Side-chain replacements in a minibinder against protein AMBP-like isoform X1

The target was protein AMBP-like isoform X1 from Syngnathinae, possibly a single domain of it. The site lay along an exposed strand and its neighboring strands and loops. All structures and effects on binding were predicted from modelled complexes, and none was measured.

Target sequence: MKTMPPTVWILSSLLVFTWPWILHGLALLPQENFDVEQFVGRWYEVAVVSDCPHYTSKKKANPGVVALDLKRSDHVNLTVTSATFRNGSCQQTSMQYATTETAGKFLYYVGRLGVDVGAYVVHTDYDGYAMMGLLSTERTSQNKTTIFKLYTRSLDVRPAVLKDFKVLVQKHGMRNDDIIFNETRTFHTCI

Starting 90-residue binder: MEELSEEEIRERLVEAGKDFLERNIKSEEERKRILEELRNSKLVKVRLDDEEKPGFVVKLSDGKFVVAVLDDNETLANIVPESEVEVEEE

Structure prediction before any mutation:
Amino acid sequence: MKTMPPTVWILSSLLVFTWPWILHGLALLPQENFDVEQFVGRWYEVAVVSDCPHYTSKKKANPGVVALDLKRSDHVNLTVTSATFRNGSCQQTSMQYATTETAGKFLYYVGRLGVDVGAYVVHTDYDGYAMMGLLSTERTSQNKTTIFKLYTRSLDVRPAVLKDFKVLVQKHGMRNDDIIFNETRTFHTCI
Amino acid sequence: MEELSEEEIRERLVEAGKDFLERNIKSEEERKRILEELRNSKLVKVRLDDEEKPGFVVKLSDGKFVVAVLDDNETLANIVPESEVEVEEE
Repeated sequence: MKTMPPTVWILSSLLVFTWPWILHGLALLPQENFDVEQFVGRWYEVAVVSDCPHYTSKKKANPGVVALDLKRSDHVNLTVTSATFRNGSCQQTSMQYATTETAGKFLYYVGRLGVDVGAYVVHTDYDGYAMMGLLSTERTSQNKTTIFKLYTRSLDVRPAVLKDFKVLVQKHGMRNDDIIFNETRTFHTCI
Repeated sequence: MEELSEEEIRERLVEAGKDFLERNIKSEEERKRILEELRNSKLVKVRLDDEEKPGFVVKLSDGKFVVAVLDDNETLANIVPESEVEVEEE
């Protein structure tokens, strides 16, 4: 008489089979074994894409490359200073990104916009490129937007890196045709 | 949100201004002069769109202005032409 005991195991297996691995590929996750000490220093933001129309419009209106300097201010914070040349002068902002329990995930608040941002270092080789995912939440509306950014150590971007960035963008449901490439040529007095 | 004292606001703006001046003003002598003015100047209200934020405005020798502003947890700094600076009298 076949009564039992294996039914519990079969149900557990079915639950495991259908459950989280299908969803895992859609989440933003930082690179494994992320090392902030190798990530700090000078980066250039050379390409962006977003599902936020306002961000996209502002970025297209100001296509200059953005220079970033990332510096540890303490064990809790990363100081991020951004500079771009706009309207005949250098615009610069500086703010603190809070580290989290998850290496490669940072949190910050943009008071001017009323948004909380989760910033993820998705892929980096530390010496050449970093691919960033930013998830913004407006405090008042709870509206969420996503930005992907390509950072590079130099203004010359390798074709293989661009190809991988396009794959990342498409994997997260954005079109490669929506990628905005920053102008990298001559206006670099802030960098 | 806690209200910052004038001295706490000044310290944040001076720190950001020092970094900004190093990137944007080549003369070390001029950088020191401007930074000393930042340390000694009274804070002003700088209008960003529809909001007023604490900041500094310091005139450069070429007639442009250094503008630095504390907007909640972000510091913003820029050099702007005289034509973009409007002074409101009380």

Binder strand 4 initially paired with the target backbone at Q92 and S94, while helix 1 reached target Q92 and D69. Each mutant was made from, and compared with, the best design so far, called the working design.

(1) The first mutant combined D19S and A77G. Binder D19, in helix 1, had hydrogen-bonded to target Q92, and A77, in strand 4, had paired with that residue's backbone. The mutant was predicted to bind less tightly and was set aside. It had no reliable pose, and the two effects could not be separated.

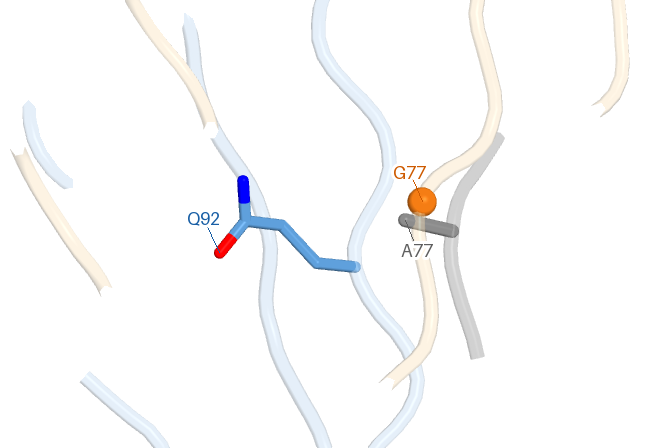
A77G beside target Q92, with the old side chain gray, the new one orange and the target blue. Here and below, any dashes link polar atoms that lie close in one sampled model; the text follows the consensus of the predictions, so the two can differ.

(2) E74S shortened a strand 4 glutamate that had packed against target T93 and M95 and formed a salt bridge with R112. The variant performed worse than the working design in the prediction. Its placement was uncertain, but serine presumably supplied neither the reach nor the charge to engage R112.

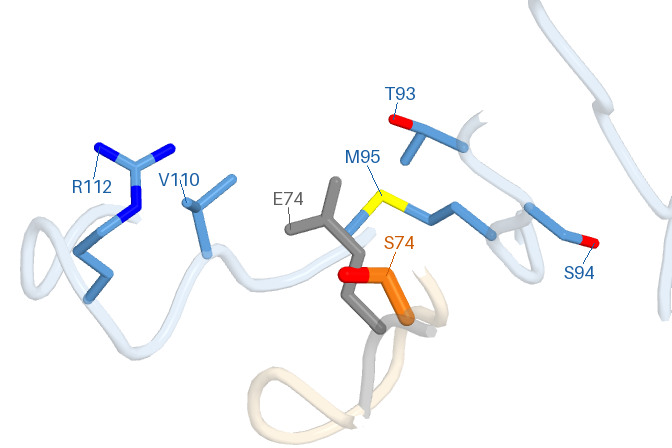
E74S with target T93, M95 and R112.

(3) L76F put an aromatic ring in place of a strand 4 leucine resting on target T93. The modelled grip was about the same, and leucine was retained. Phenylalanine also rested on T93, apparently adding little, while binder R23 and N73 lost packing against target D69 and Y109, respectively.

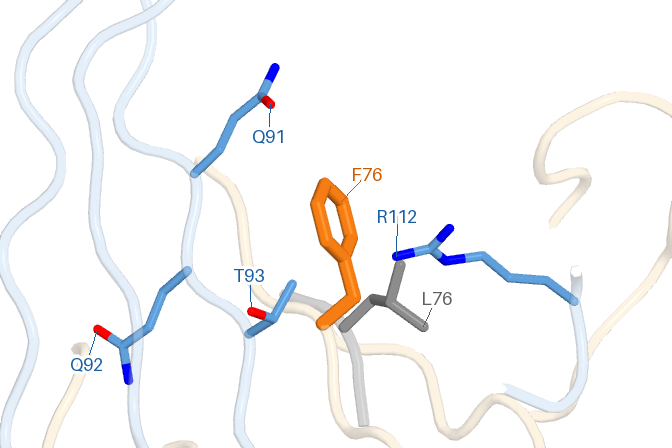
L76F with target Q91, T93 and R112.

(4) D19T replaced the helix 1 aspartate that had hydrogen-bonded to target Q92. Predicted binding improved, and this became the working design. T19 packed against target T81, and the backbones of binder A16 and F20 now hydrogen-bonded to Q92. Binder R23 exchanged packing on target D69 for A83, and N73 lost packing on Y109. A compact, neutral side chain may have let the helix settle against the sheet.

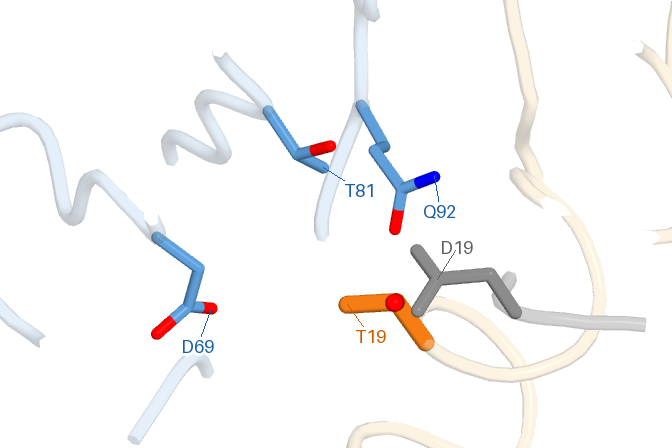
D19T with target D69, T81 and Q92.

(5) A77G, now alone, removed the methyl group from the binder residue paired with target Q92. The binder was expected to bind far less tightly, and alanine stayed. No dependable pose emerged. Glycine can make the same backbone bonds, so its flexibility may have loosened the pairing strand.

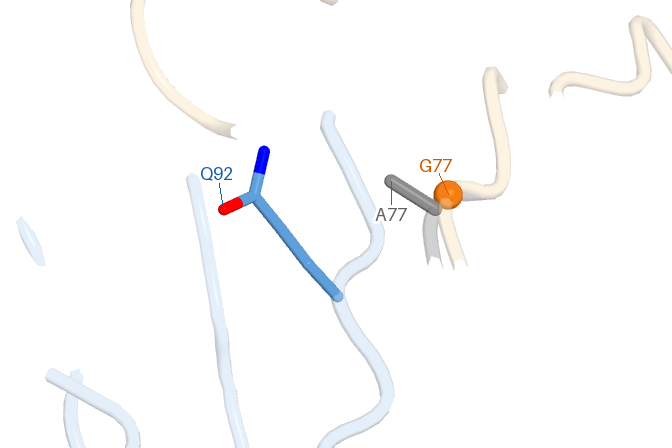
A77G beside target Q92.

(6) R23W replaced a helix 1 arginine that had formed a salt bridge with target D69 and packed on A83, although it lay near the like-charged R42. The variant performed worse in the model and was dropped. Its pose was unresolved, but losing the salt bridge and adding a bulky ring probably outweighed any relief of repulsion.

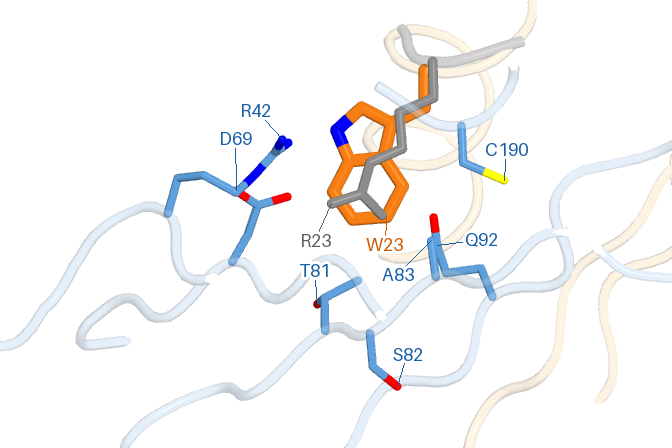
R23W laid onto the earlier design's pose, with target R42, D69 and A83.

(7) L76Y introduced tyrosine where the binder's leucine had packed on target T93. The computed grip was better, and the replacement was carried forward. Y76 only grazed target Q91, Q92 and T93, so its contacts did not explain the gain. Since phenylalanine had made little difference, the hydroxyl may have suited these polar surroundings.

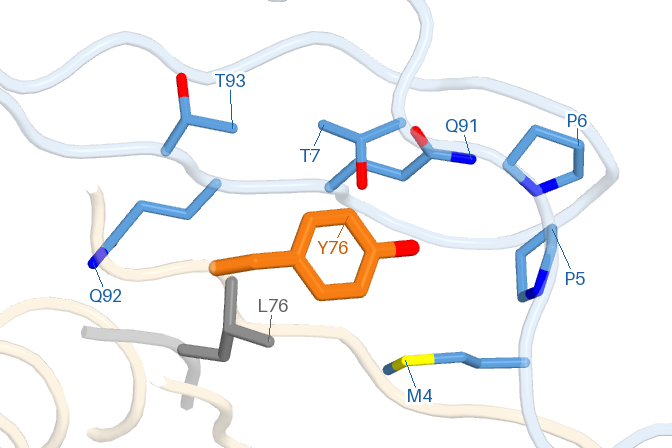
L76Y with target Q91, Q92 and T93.

(8) S41V changed a binder loop serine that had no persistent target contact. Predicted binding fell below that of the working design, which was kept. Valine also stayed clear of the target. Binder T19 and K26 gained packing on target T81 and T189, respectively, and Y76 hydrogen-bonded to R112, none of which explained the decline.

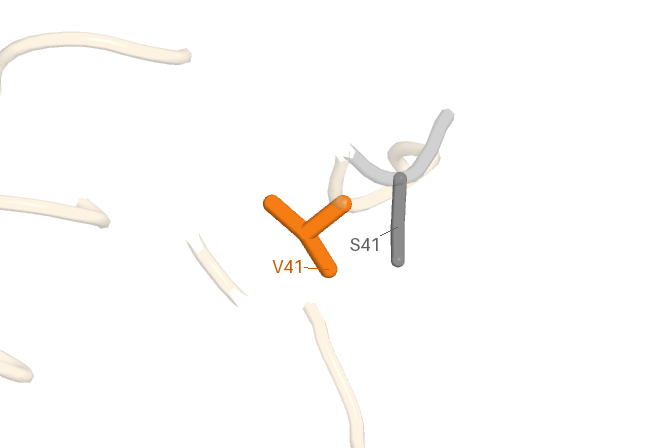
S41V, with the old binder laid onto the new pose and no target residue close enough to draw.

(9) R31K, A68Q and N78Q were made together. Binder R31 in helix 2 and A68 in strand 3 had no lasting target contact, whereas N78 in strand 4 had hydrogen-bonded to target S89 and packed on Q91. The mutant was predicted to bind more tightly and became the working design. Only Q78 of the three touched the target, keeping both contacts. The pose shifted, binder Y76 hydrogen-bonded to target R112, and R23 left target A83. Glutamine's extra reach may have helped, but no replacement could be credited individually.

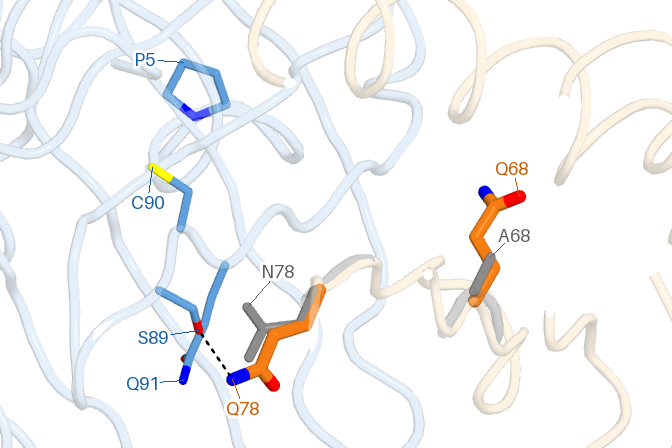
N78Q and A68Q with target S89, C90 and Q91.

(10) S41V was paired with V69S, in binder strand 3, and neither original residue had consistently touched the target. The variant outperformed the working design in the prediction, and both replacements were adopted. Neither new residue made steady contact, but the pose shifted. Binder D71 now packed on target G111 and hydrogen-bonded to the G111 and R112 backbone. Binder D72, N73 and Y76 lost contacts with target G111, Y109 and T93, respectively. The benefit was probably indirect. S41V alone had been unfavorable, but in a different background, so V69S was not isolated as the cause.

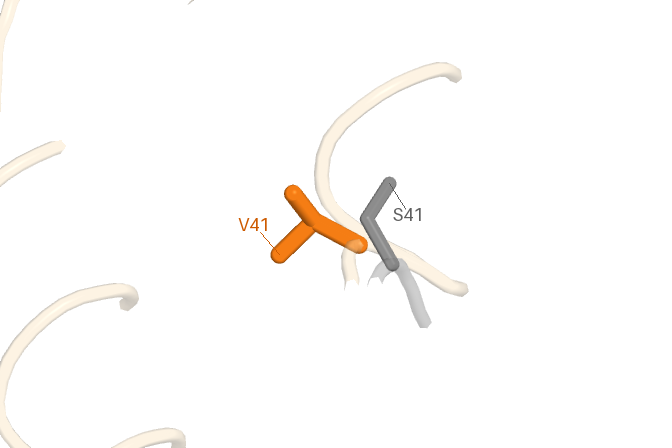
S41V, with no target residue close enough to draw.

(11) This mutant carried L38I, T75P and Q78E. Binder L38, in helix 2, had lain away from the interface, and T75 had paired with the backbone of target S94. Q78 had hydrogen-bonded to target S89 and the R86 backbone and packed on C90 and Q91. The modelled grip was far worse, and the mutant was discarded. No credible pose was found. Proline lacks a backbone NH and could have disrupted strand pairing, although the other replacements may have contributed.

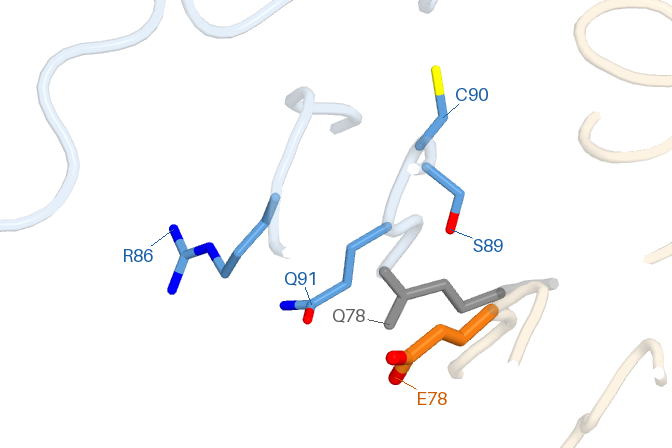
Q78E laid onto the earlier design's pose, with target R86, S89, C90 and Q91.

(12) T19E, D71E and Q78N each lengthened or shortened an interface side chain. Binder T19 had brushed target T81 and Q92, D71 had held the G111–R112 backbone, and Q78 had contacted R86 and S89 through Q91. Predicted binding dropped sharply, and none was kept. E19 gained a salt bridge with target K71 and a hydrogen bond to T81. However, binder E71 merely packed on R112, and N78 no longer reached R86 or C90. The lost backbone bonds may have mattered more than the new charge pair.

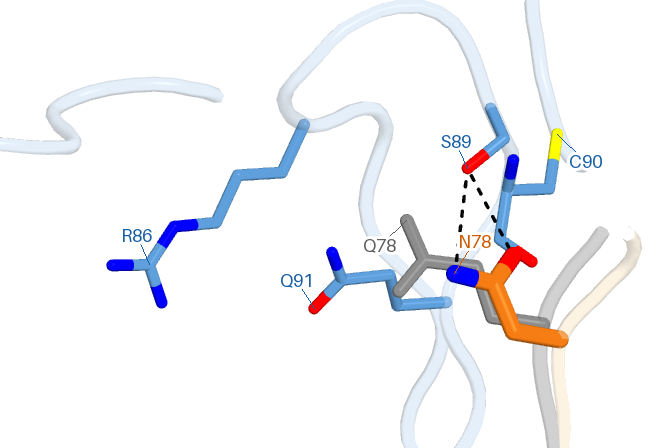
Q78N with target R86, S89, C90 and Q91.

(13) Y76L and I79S both altered strand 4, where Y76 had packed on target Q91 and the I79 backbone had hydrogen-bonded to S89. The binder was expected to bind much more weakly, so both were rejected. The pose was indeterminate. Reversing the favorable tyrosine replacement, or losing the strand-favoring isoleucine, could each have been responsible.

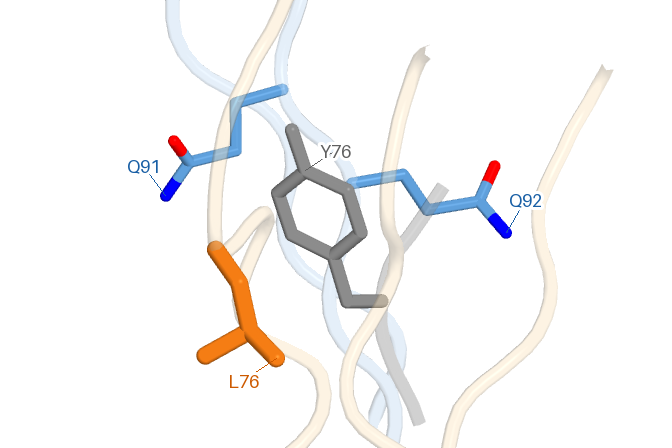
Y76L laid onto the earlier design's pose, with target Q91 and Q92.

(14) Y76F removed only the hydroxyl from the binder ring lying against target Q91. The variant performed far worse in the model, and tyrosine stayed. F76 packed on target T93 instead, and binder D71 lost its hold on G111 and R112. The hydroxyl had no steady hydrogen bond in the working design, but it may have favored a ring position compatible with those loop contacts.

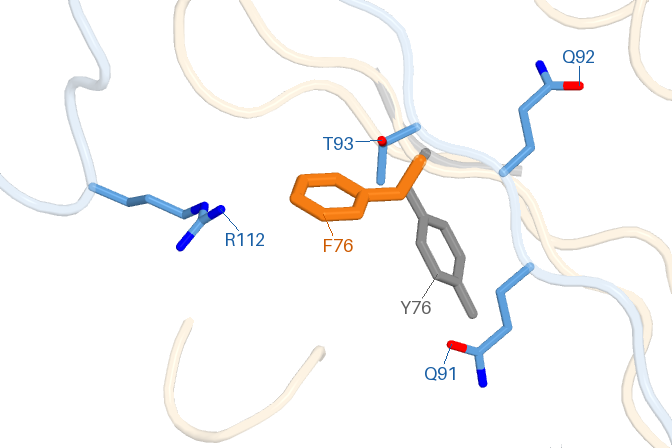
Y76F with target Q91, T93 and R112.

(15) L70M and E74K changed two binder neighbors of target R112. L70, in strand 3, had packed against it, while E74 had formed a salt bridge with it and touched M95. The computed grip was far worse, and the pair was dropped. M70 made no steady contact, and K74 packed on target T93 and M95 but brought positive charge near R112. Binder D71 again lost its loop contacts. Charge reversal was a likely cause, consistent with E74S, although L70M was not tested alone.

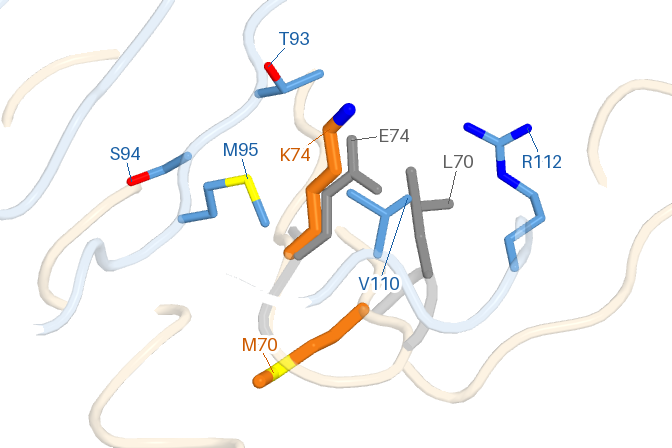
E74K and L70M with target T93, M95 and R112.

(16) N73L replaced a binder loop asparagine that had packed on target Q96 and hydrogen-bonded to its backbone. Predicted binding was much poorer, and asparagine was retained. L73 only skimmed target S94, M95, Q96 and Y109. Although similar in size, leucine lacks the amide that probably anchored this loop.

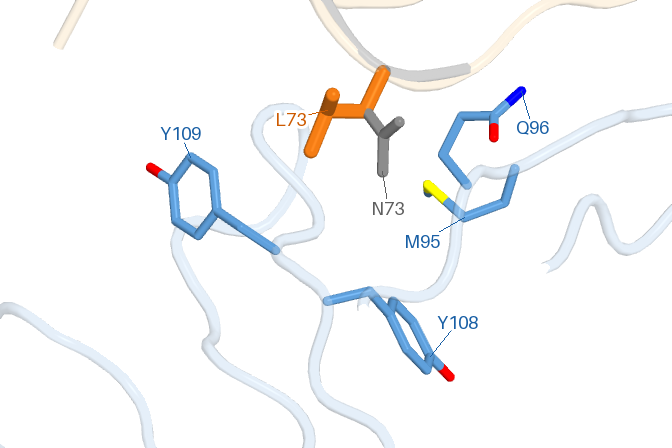
N73L with target M95, Q96 and Y109.

(17) N73K and Q78I replaced two binder amides, one bonded to the target Q96 backbone and the other to S89 and the R86 backbone. The mutant was predicted to bind far less tightly and was not adopted. It gave no trustworthy pose. Disturbing polar anchors at both ends of the paired strand was a plausible cause, but their shares were unknown.

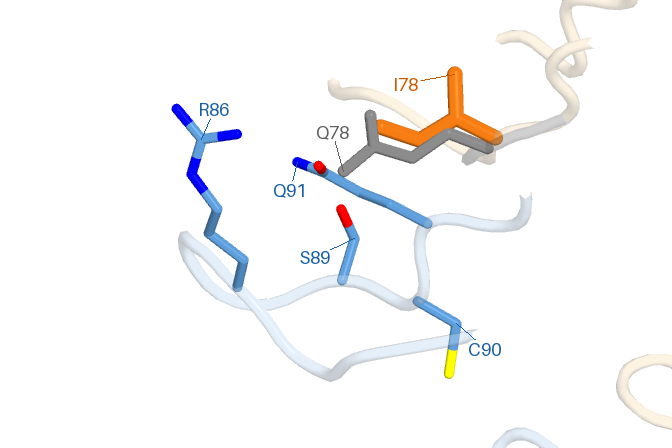
Q78I with target R86, S89, C90 and Q91.

The best design overall was mutant 10, carrying D19T, R31K, S41V, A68Q, V69S, L76Y and N78Q. It was predicted to bind far better than the starting binder, with a confidently modelled interface.

Final sequence: MEELSEEEIRERLVEAGKTFLERNIKSEEEKKRILEELRNVKLVKVRLDDEEKPGFVVKLSDGKFVVQSLDDNETYAQIVPESEVEVEEE

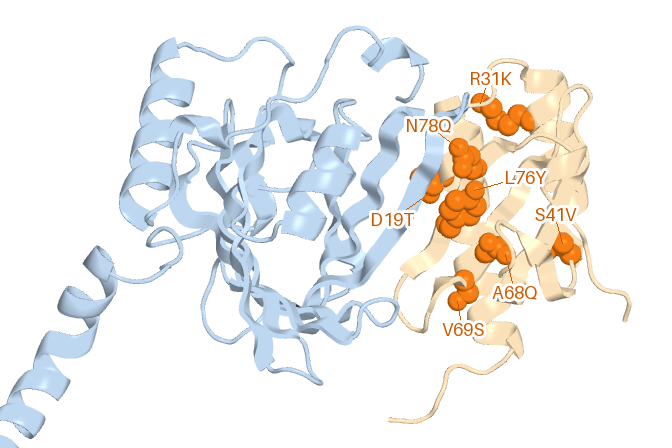
The final complex, with the target pale blue, the binder pale orange and side chains that differ from the start as orange spheres.

For this target, the predictions favored a binder strand paired with S94 and Q92 through T75 and A77, with the I79 backbone bonded to target S89. Around it they favored an acid at binder 74 facing target R112, tyrosine at 76 beside Q91, and asparagine at 73 bonding to the Q96 backbone. On helix 1 they favored a compact threonine at 19, backbone bonds from A16 and F20 to target Q92, and arginine at 23 opposite D69. Leucine at binder 70, aspartate at 71 and glutamine at 78 appeared to suit target R112, the G111–R112 backbone and R86–Q91, respectively, though none was varied alone. The predictions disfavored glycine at 77, serine at 74, tryptophan at 23, and hydrophobic replacements that removed the amide at 73 or the hydroxyl at 76. Proline at 75 and positive charge beside target R112 also looked unfavorable, on evidence from combined replacements only.